# Tuning a minibinder against a Nostoc repeat protein

The target is a tetratricopeptide repeat protein from an unclassified Nostoc.

Target sequence: MAHYQQSRNLYEQLGKEKDIADLWYWLADCYRNWSKYHQAVECEQKVLAIRHQLDDQTRIALAHYQLGRIYQTWGKYEQAIAYHQQSHDLYKQLGLENNVANQLSWIASCYRNLKDYTKAIEYYQQSRNLHQQLGHNESEATRYRQLGNSQRLLAKNTSDRAVAFEFLA

Starting minibinder: SSDPAMALSLAILAIYILVKSKGLPKEFRKALKKLAKKIFRIRKAISGDDDNEEEFELGFDIDDD

Here is the predicted structure of the unmutated complex.
Amino acid sequence: MAHYQQSRNLYEQLGKEKDIADLWYWLADCYRNWSKYHQAVECEQKVLAIRHQLDDQTRIALAHYQLGRIYQTWGKYEQAIAYHQQSHDLYKQLGLENNVANQLSWIASCYRNLKDYTKAIEYYQQSRNLHQQLGHNESEATRYRQLGNSQRLLAKNTSDRAVAFEFLA
Amino acid sequence: SSDPAMALSLAILAIYILVKSKGLPKEFRKALKKLAKKIFRIRKAISGDDDNEEEFELGFDIDDD
């Protein structure tokens, strides 16, 4: 009887900690959409601490994704890439290939915003290839459009440099 | 972010709190989870910056009593 009650109490406490982390996660999402980025990051640090305590690897990867989104919305694209990479690596370790493909496209979008269109194209291609292997037709089509846009921007950037050089000559 | 995106995010948080309080019958909590998913999709559509797939938090499990 006492051991059964201790087990139930532990399961109840673990459930409460999971729910507390989920509340911090959604509060961080609210702060991000409110442009309160310091507060959003603070909330996600609390999410990470709890999920590490629970050893919830899938939700840890999701917390890294959310940090990537916070920094991306903030315009801090290098930091966003670092967090999306951590999410990607953990999802890959866990064999969650759909989530891997999703993180690759978020990394690509960060490089596009940095105007590194060569890198953006590389990551969009990787995401497209994985979605193709998984049979995700809508995601694959979206990647094709993103690739076309990035290739157009790369070509325009190259053309603008050529025109600027001609004026200096 | 815009005021609509912030308002939709607050709605998702409010639904999460209401679902986890378990003050409502299971079928109403199930309907609220579906509503939260619809609100999440609407918020994605109005944000417009990236067409990338957002990761939806699975913490809205109705059977997570």
């Amino acid at each position: 009887m006492a051991h059964y009650q201790q087990s139930r109490n532990l399961y109840e406490q673990l459930g409460k900690e999971k729910d507390i982390a989920d509340l911090w996660y959604w509060l961080a999402d609210c702060y991000r959409n409110w442009s309160k980025y310091h507060q959003a990051v603070e909330c996600e640090q609390k999410v990470l601490a709890i999920r590490h305590q629970l050893d919830d690897q899938t939700r840890i990867a999701l917390a890294h994704y959310q940090l990537g989104r916070i920094y991306q919305t903030w315009g801090k694209y290098e930091q966003a890439i670092a967090y999306h990479q951590q999410s990607h690596d953990l999802y890959k370790q866990l064999g969650l290939e759909n989530n891997v493909a999703n993180q690759l496209s978020w990394i690509a979008s960060c490089y596009r915003n940095l105007k590194d269109y060569t890198k953006a194209i590389e990551y969009y291609q990787q995401s497209r290839n994985l979605h193709q292997q998984l049979g995700h037709n809508e995601s694959e089509a979206t990647r094709y459009r993103q690739l076309g846009n990035s290739q157009r921007l790369l070509a325009k950037n190259t053309s603008d440099r050529a025109v600027a050089f001609e004026f200096l000559a | 972010s815009s005021d609509p995106a912030m308002a939709l995010s607050l709605a998702i948080l409010a639904i999460y709190i209401l679902v986890k309080s378990k003050g409502l019958p299971k079928e109403f909590r199930k309907a609220l989870k579906k509503l939260a998913k619809k609100i999440f999709r609407i918020r994605k559509a109005i944000s417009g910056d990236d067409d990338n797939e957002e990761e939806f938090e699975l913490g809205f499990d109705i059977d997570d009593d």

All structures and binding effects described here come from computation rather than experiment.

## Around the target's Asp19 and Trp26

What does K20E/F60N do, changing the binder's first helix and its tail? Predicted affinity is far lower. In the starting design, binder Lys20 forms a salt bridge with target Asp19, and binder Phe60 rests against target Trp26. The mutant cannot be placed reliably on the target. Charge repulsion and the loss of an aromatic contact are both plausible causes.

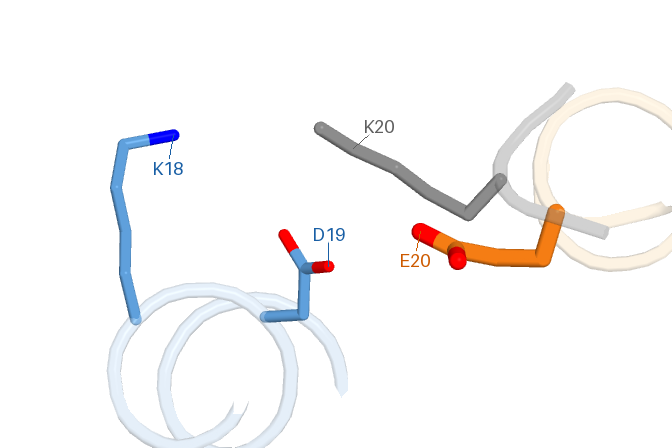
K20E laid onto the earlier pose near target Lys18 and Asp19, with the old side chain gray, the new one orange and target residues blue. Only one of the repeated predictions is pictured each time, with dashes for its possible hydrogen bonds; the text goes by what most predictions agree on, which may be fewer bonds.

How about A5E/G59V, in the first and third helices? This mutant scores far above the start and becomes the baseline. Binder position 5 only grazes target Asn33 either way. Binder Val59, however, packs against target Tyr25 and Trp26 and makes a backbone hydrogen bond to the latter, where glycine had little contact. The pose shifts, bringing binder Phe56 onto Trp26 too and rearranging the loop's polar contacts. Better burial of the tryptophan may explain the gain, though neither substitution is tested alone.

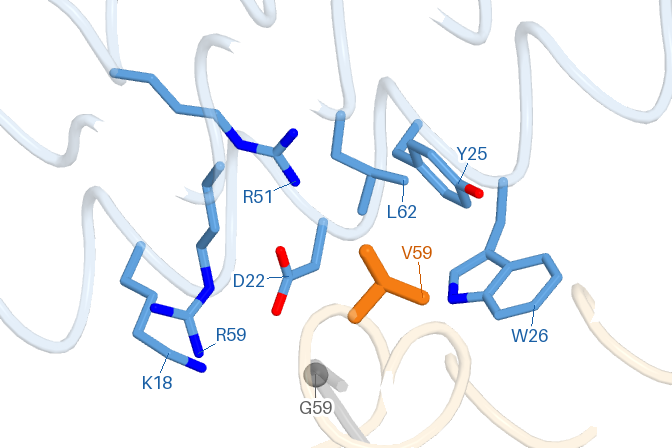
G59V with target Asp22, Tyr25, Trp26 and Arg59.

What happens with Y16R/V59Y, in the same two helices? It is predicted to weaken binding greatly. In the baseline, binder Tyr16 lies against target Asp22, Leu23 and Trp26 and hydrogen-bonds to the backbone of Asp19. Both substitutions thus alter residues touching Trp26, but without a dependable pose their new contacts are unknown.

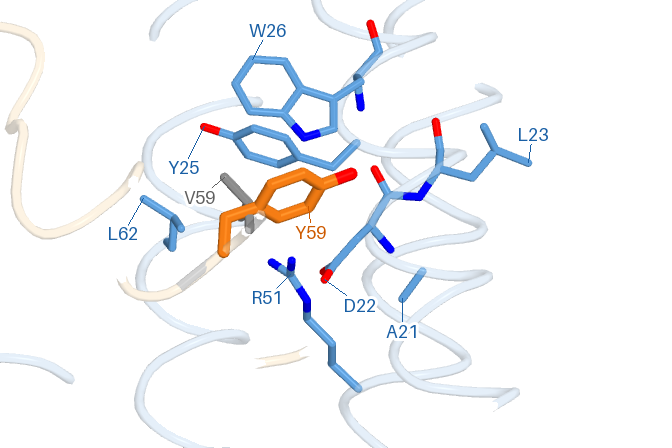
V59Y laid onto the earlier pose, near target Asp22, Tyr25 and Trp26.

How does S1A/L13I fare, at the N-terminus and in the first helix? It scores below the baseline. Binder residue 1 stays peripheral, while Ile13 keeps leucine's contacts with target Trp26 and Cys30 and adds Leu27. The contacts do not explain the drop, although isoleucine's β-branched shape generally suits helices less well.

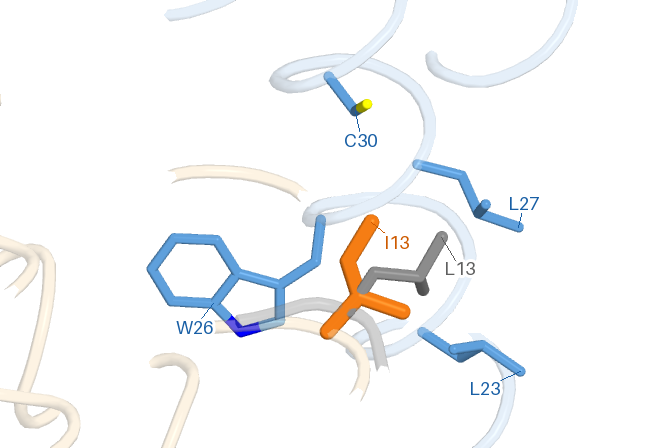
L13I among target Leu23, Trp26, Leu27 and Cys30.

And if that substitution has a third-helix partner, as in L13I/V59I? Predicted affinity is much lower, and no trustworthy pose emerges. Since the previous mutant loses less, binder Ile59 probably adds to the damage. Its extra carbon may fit poorly where valine meets target Tyr25 and Trp26.

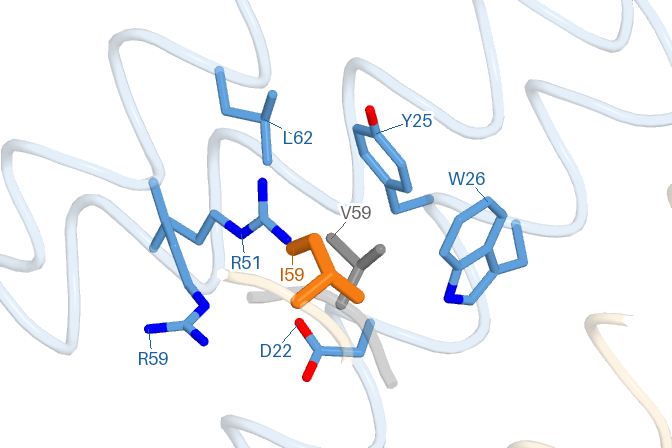
V59I beside target Tyr25, Trp26 and Leu62.

## Acidic side chains at the interface

Does D51E, in the loop before the third helix, make a difference? It is inferior by the score. Binder Asp51 has no stable partner, whereas Glu51 forms salt bridges with target Arg32 and Arg69 but also approaches the like-charged Asp29. Meanwhile, target Trp26 loses its packing with binder Phe40 and its hydrogen bond to binder Val59. These costs may outweigh the new bridges.

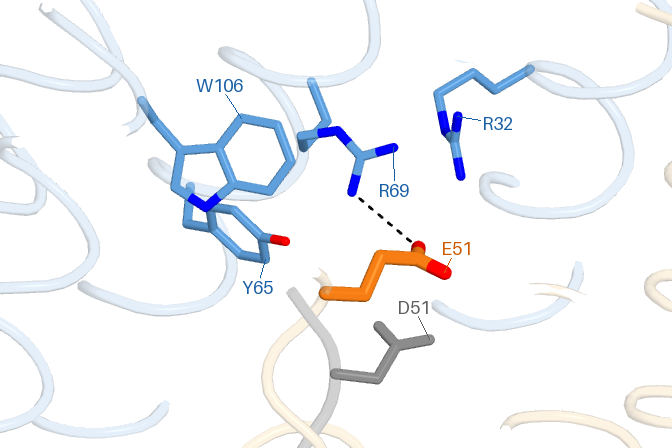
D51E with target Arg32, Tyr65, Arg69 and Trp106.

What comes of S1M/E55D, at the N-terminus and in the third helix? Predicted affinity is essentially unchanged, and the baseline stays. Binder Met1 hardly reaches the target. The shorter Asp55 gives up glutamate's hydrogen bond to target Tyr25 but still touches target Leu62, suggesting that this bond matters little.

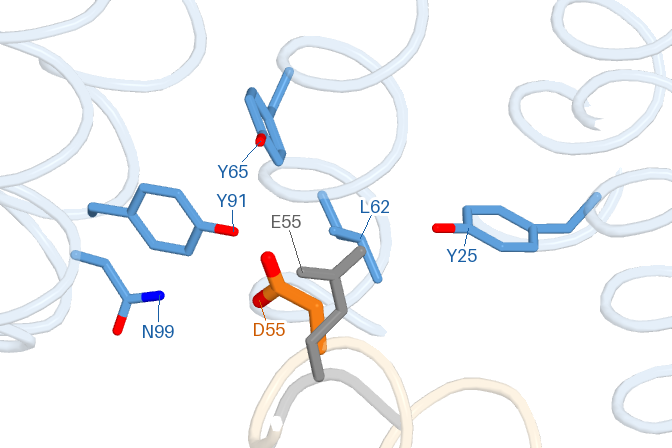
E55D near target Tyr25, Leu62 and Tyr65.

What if a first-helix change joins in, giving Y16E/E55D? The mutant scores far below the baseline. Binder Glu16 still touches target Leu23 and Trp26, but loses the hydrogen bond to Asp19 and puts a negative charge beside Asp22. The pose shifts, and binder Asp55 slips off target Leu62. Because E55D appears tolerated in the previous mutant, trading the aromatic ring for an acid is the likelier cause.

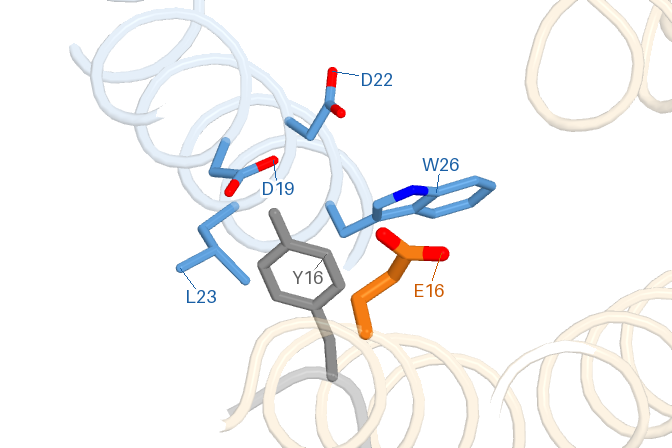
Y16E with target Asp19, Asp22, Leu23 and Trp26.

## The hydrophobic face, from target Trp34 to Leu62

What is the effect of L10F, in the first helix? It is predicted to strengthen binding and joins the baseline. Binder Leu10 packs only against target Cys30, while Phe10 also reaches target Trp34. This substitution comes alone, so it earns the credit, probably because the broader ring covers more nonpolar surface.

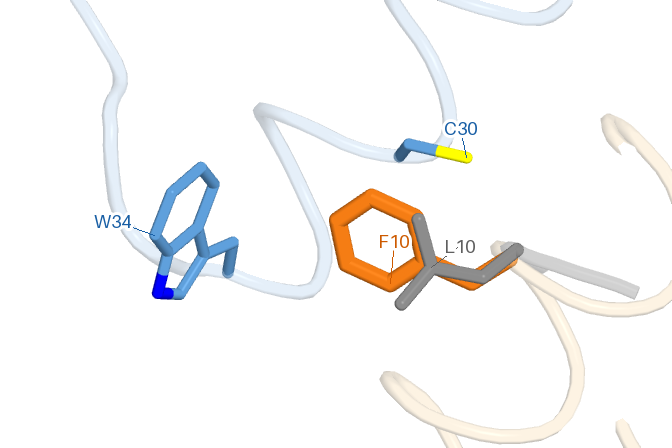
L10F beside target Cys30 and Trp34.

Where does F10Y/I17M, in the same helix, land? It is far inferior by the score. Binder Tyr10 keeps target Cys30 but loses Trp34, and binder Met17 only brushes target Leu23, against which isoleucine packs. Contact thins at two points along the helix, and either could be responsible.

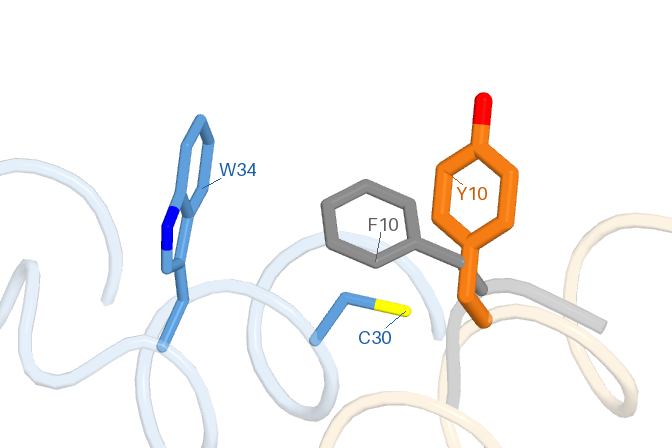
F10Y beside target Cys30 and Trp34.

How does the design respond to R43T/V59Y, in the second and third helices? Predicted affinity is much lower. Binder Thr43 loses arginine's salt bridge with target Asp29 and finds no lasting replacement. Binder Tyr59 retains valine's contacts and adds target Asp22 and Leu62. The missing bridge is a plausible cause, but both mutants carrying Tyr59 fare badly, so its bulk may contribute.

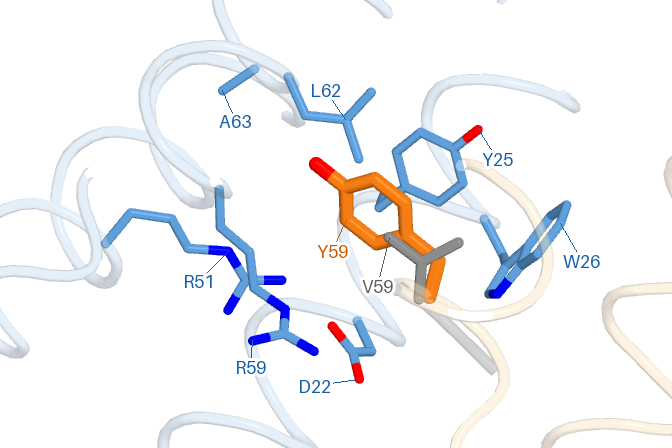
V59Y among target Asp22, Tyr25, Trp26 and Leu62.

What about aromatic rings in the first and third helices, with I12W/L58Y? This pair is predicted to weaken binding sharply. Binder Trp12 touches target Trp26, as isoleucine does. Binder Tyr58 keeps a backbone hydrogen bond to target Arg59 but loses leucine's packing against Arg59 and Leu62. Binder Ser9 and Tyr16 also lose hydrogen bonds, which suggests that the added bulk disturbs the first helix's fit.

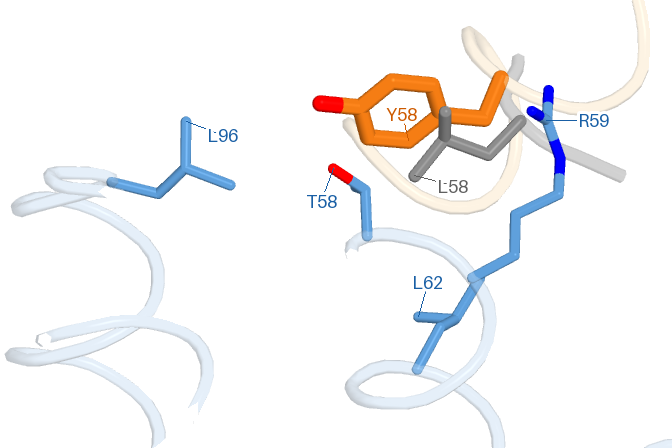
L58Y with target Thr58, Arg59 and Leu62.

## The binder's loops and neighboring helices

What does D51E/E55N do across the loop and third helix? It scores above the baseline, and both substitutions are carried forward. Binder Glu51 gains a salt bridge with target Arg69, though it sits near target Asp29. Binder Asn55 lets go of target Tyr25 but stays on Leu62. D51E alone scores below an earlier baseline, so the benefit may come from removing the charge at 55 or from the combination.

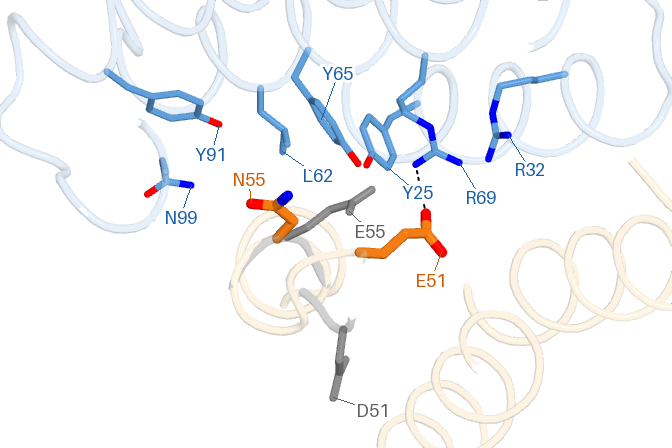
E55N and D51E with target Tyr25, Arg32, Leu62 and Arg69.

How does N52D/V59G, in the same stretch, compare? It scores about level with the baseline and is not kept. Binder Asp52 hydrogen-bonds to target Asn98 and Asn102, which asparagine only skims. Binder Gly59 loses valine's packing but keeps the backbone bond to target Trp26. Gain and loss may cancel, or valine's side chain may matter less than its arrival suggests.

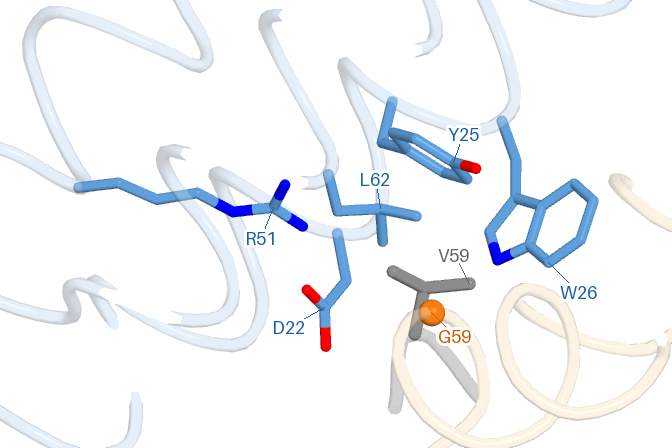
V59G near target Tyr25, Trp26 and Leu62.

What follows when E51Q/D61N turns acids in the loop and tail into amides? Predicted affinity is lower. Binder Gln51 loses the salt bridge to target Arg69, and binder Asn61 loses both the bridge and the packing with target Lys18. At least one of these charge pairs seems useful.

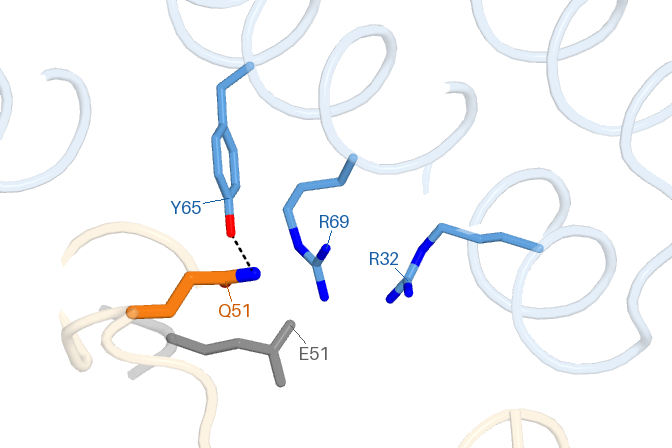
E51Q with target Arg32, Tyr65 and Arg69.

Does F40M, in the second helix, change things? The mutant is inferior by the score. Binder Phe40 sits against target Trp26, which Met40 scarcely reaches, and binder Leu13 loses contact with target Leu27. A flexible chain appears to fill this space less well than a rigid ring.

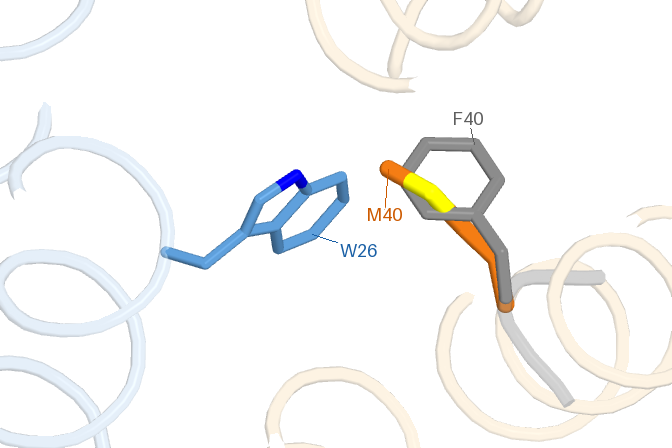
F40M beside target Trp26.

What is the result of S9D/F60L, in the first helix and tail? It is predicted to weaken binding severely. In the baseline, binder Ser9 fits against target Cys30 and hydrogen-bonds to Asn33, while binder Phe60 helps cover target Trp26. The mutant's placement is too uncertain to read, but burying a charge or removing the ring could each be costly.

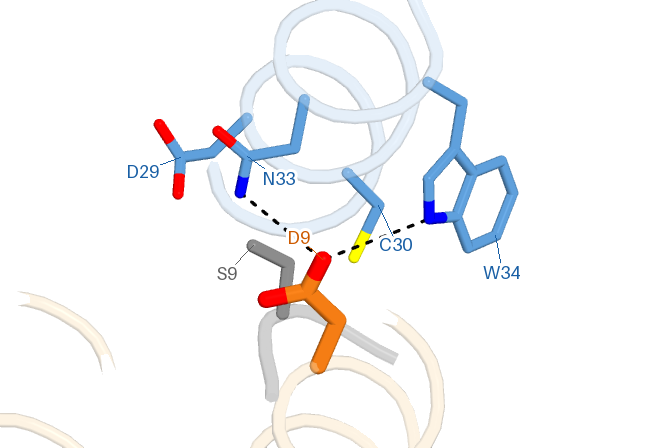
S9D with target Asp29, Cys30, Asn33 and Trp34.

And E54K/N55T, at adjacent positions in the third helix? It scores far below the baseline. Local contacts look much the same, with binder residue 54 grazing target Asn98 and residue 55 touching target Leu62. Elsewhere, binder Leu13 and Leu58 lose some packing, and Val59 loses its hydrogen bond to target Trp26. The charge reversal or the β-branched threonine may unsettle the helix.

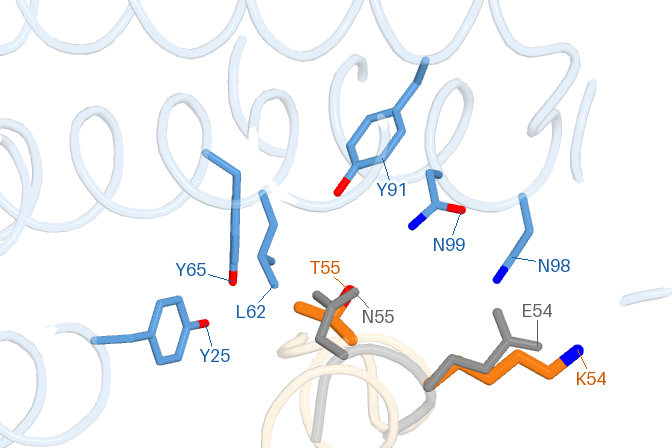
N55T and E54K near target Leu62, Tyr65 and Asn98.

## The interface as a whole

The best design carries A5E/L10F/D51E/E55N/G59V. Its predicted affinity is far higher than the starting design's, and its interface is modelled with confidence.

Final sequence: SSDPEMALSFAILAIYILVKSKGLPKEFRKALKKLAKKIFRIRKAISGDDENEENFELVFDIDDD

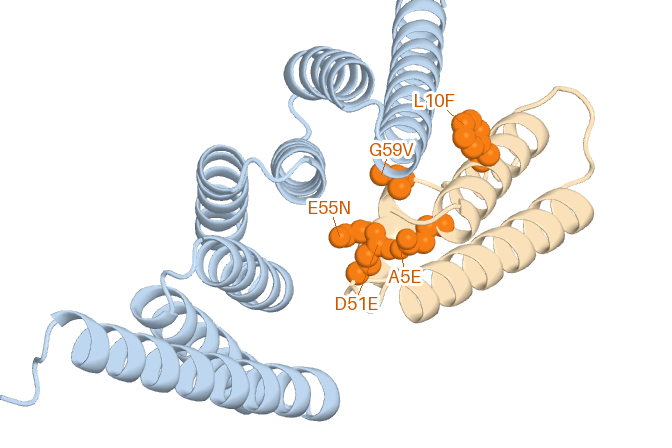
The final complex, with the target pale blue, the binder pale orange and side chains that differ from the start as orange spheres.

The predictions favor a binder that surrounds target Trp26 with nonpolar side chains, here Ile12, Leu13, Tyr16, Phe40, Phe56, Val59 and Phe60. The clearest evidence supports phenylalanine at binder position 40, and at position 10, where it extends the patch to target Trp34. Paired substitutions also point toward tyrosine at 16, leucine at 13 and 58, serine at 9 and a compact residue at 59.

Around that core, the favored design pairs opposite charges: binder Lys20 and Arg43 with target Asp19 and Asp29, and binder Glu51 and Asp61 with target Arg69 and Lys18. The gain with binder Glu51 appears only alongside neutral Asn55.

The predictions argue against acids at binder positions 9, 16 and 20, added bulk at 12, 58 and 59, and removing rings that cover target Trp26, although most of these changes are tested only in pairs. Extra contacts alone are a poor guide, since several mutants gain them and still score below the baseline.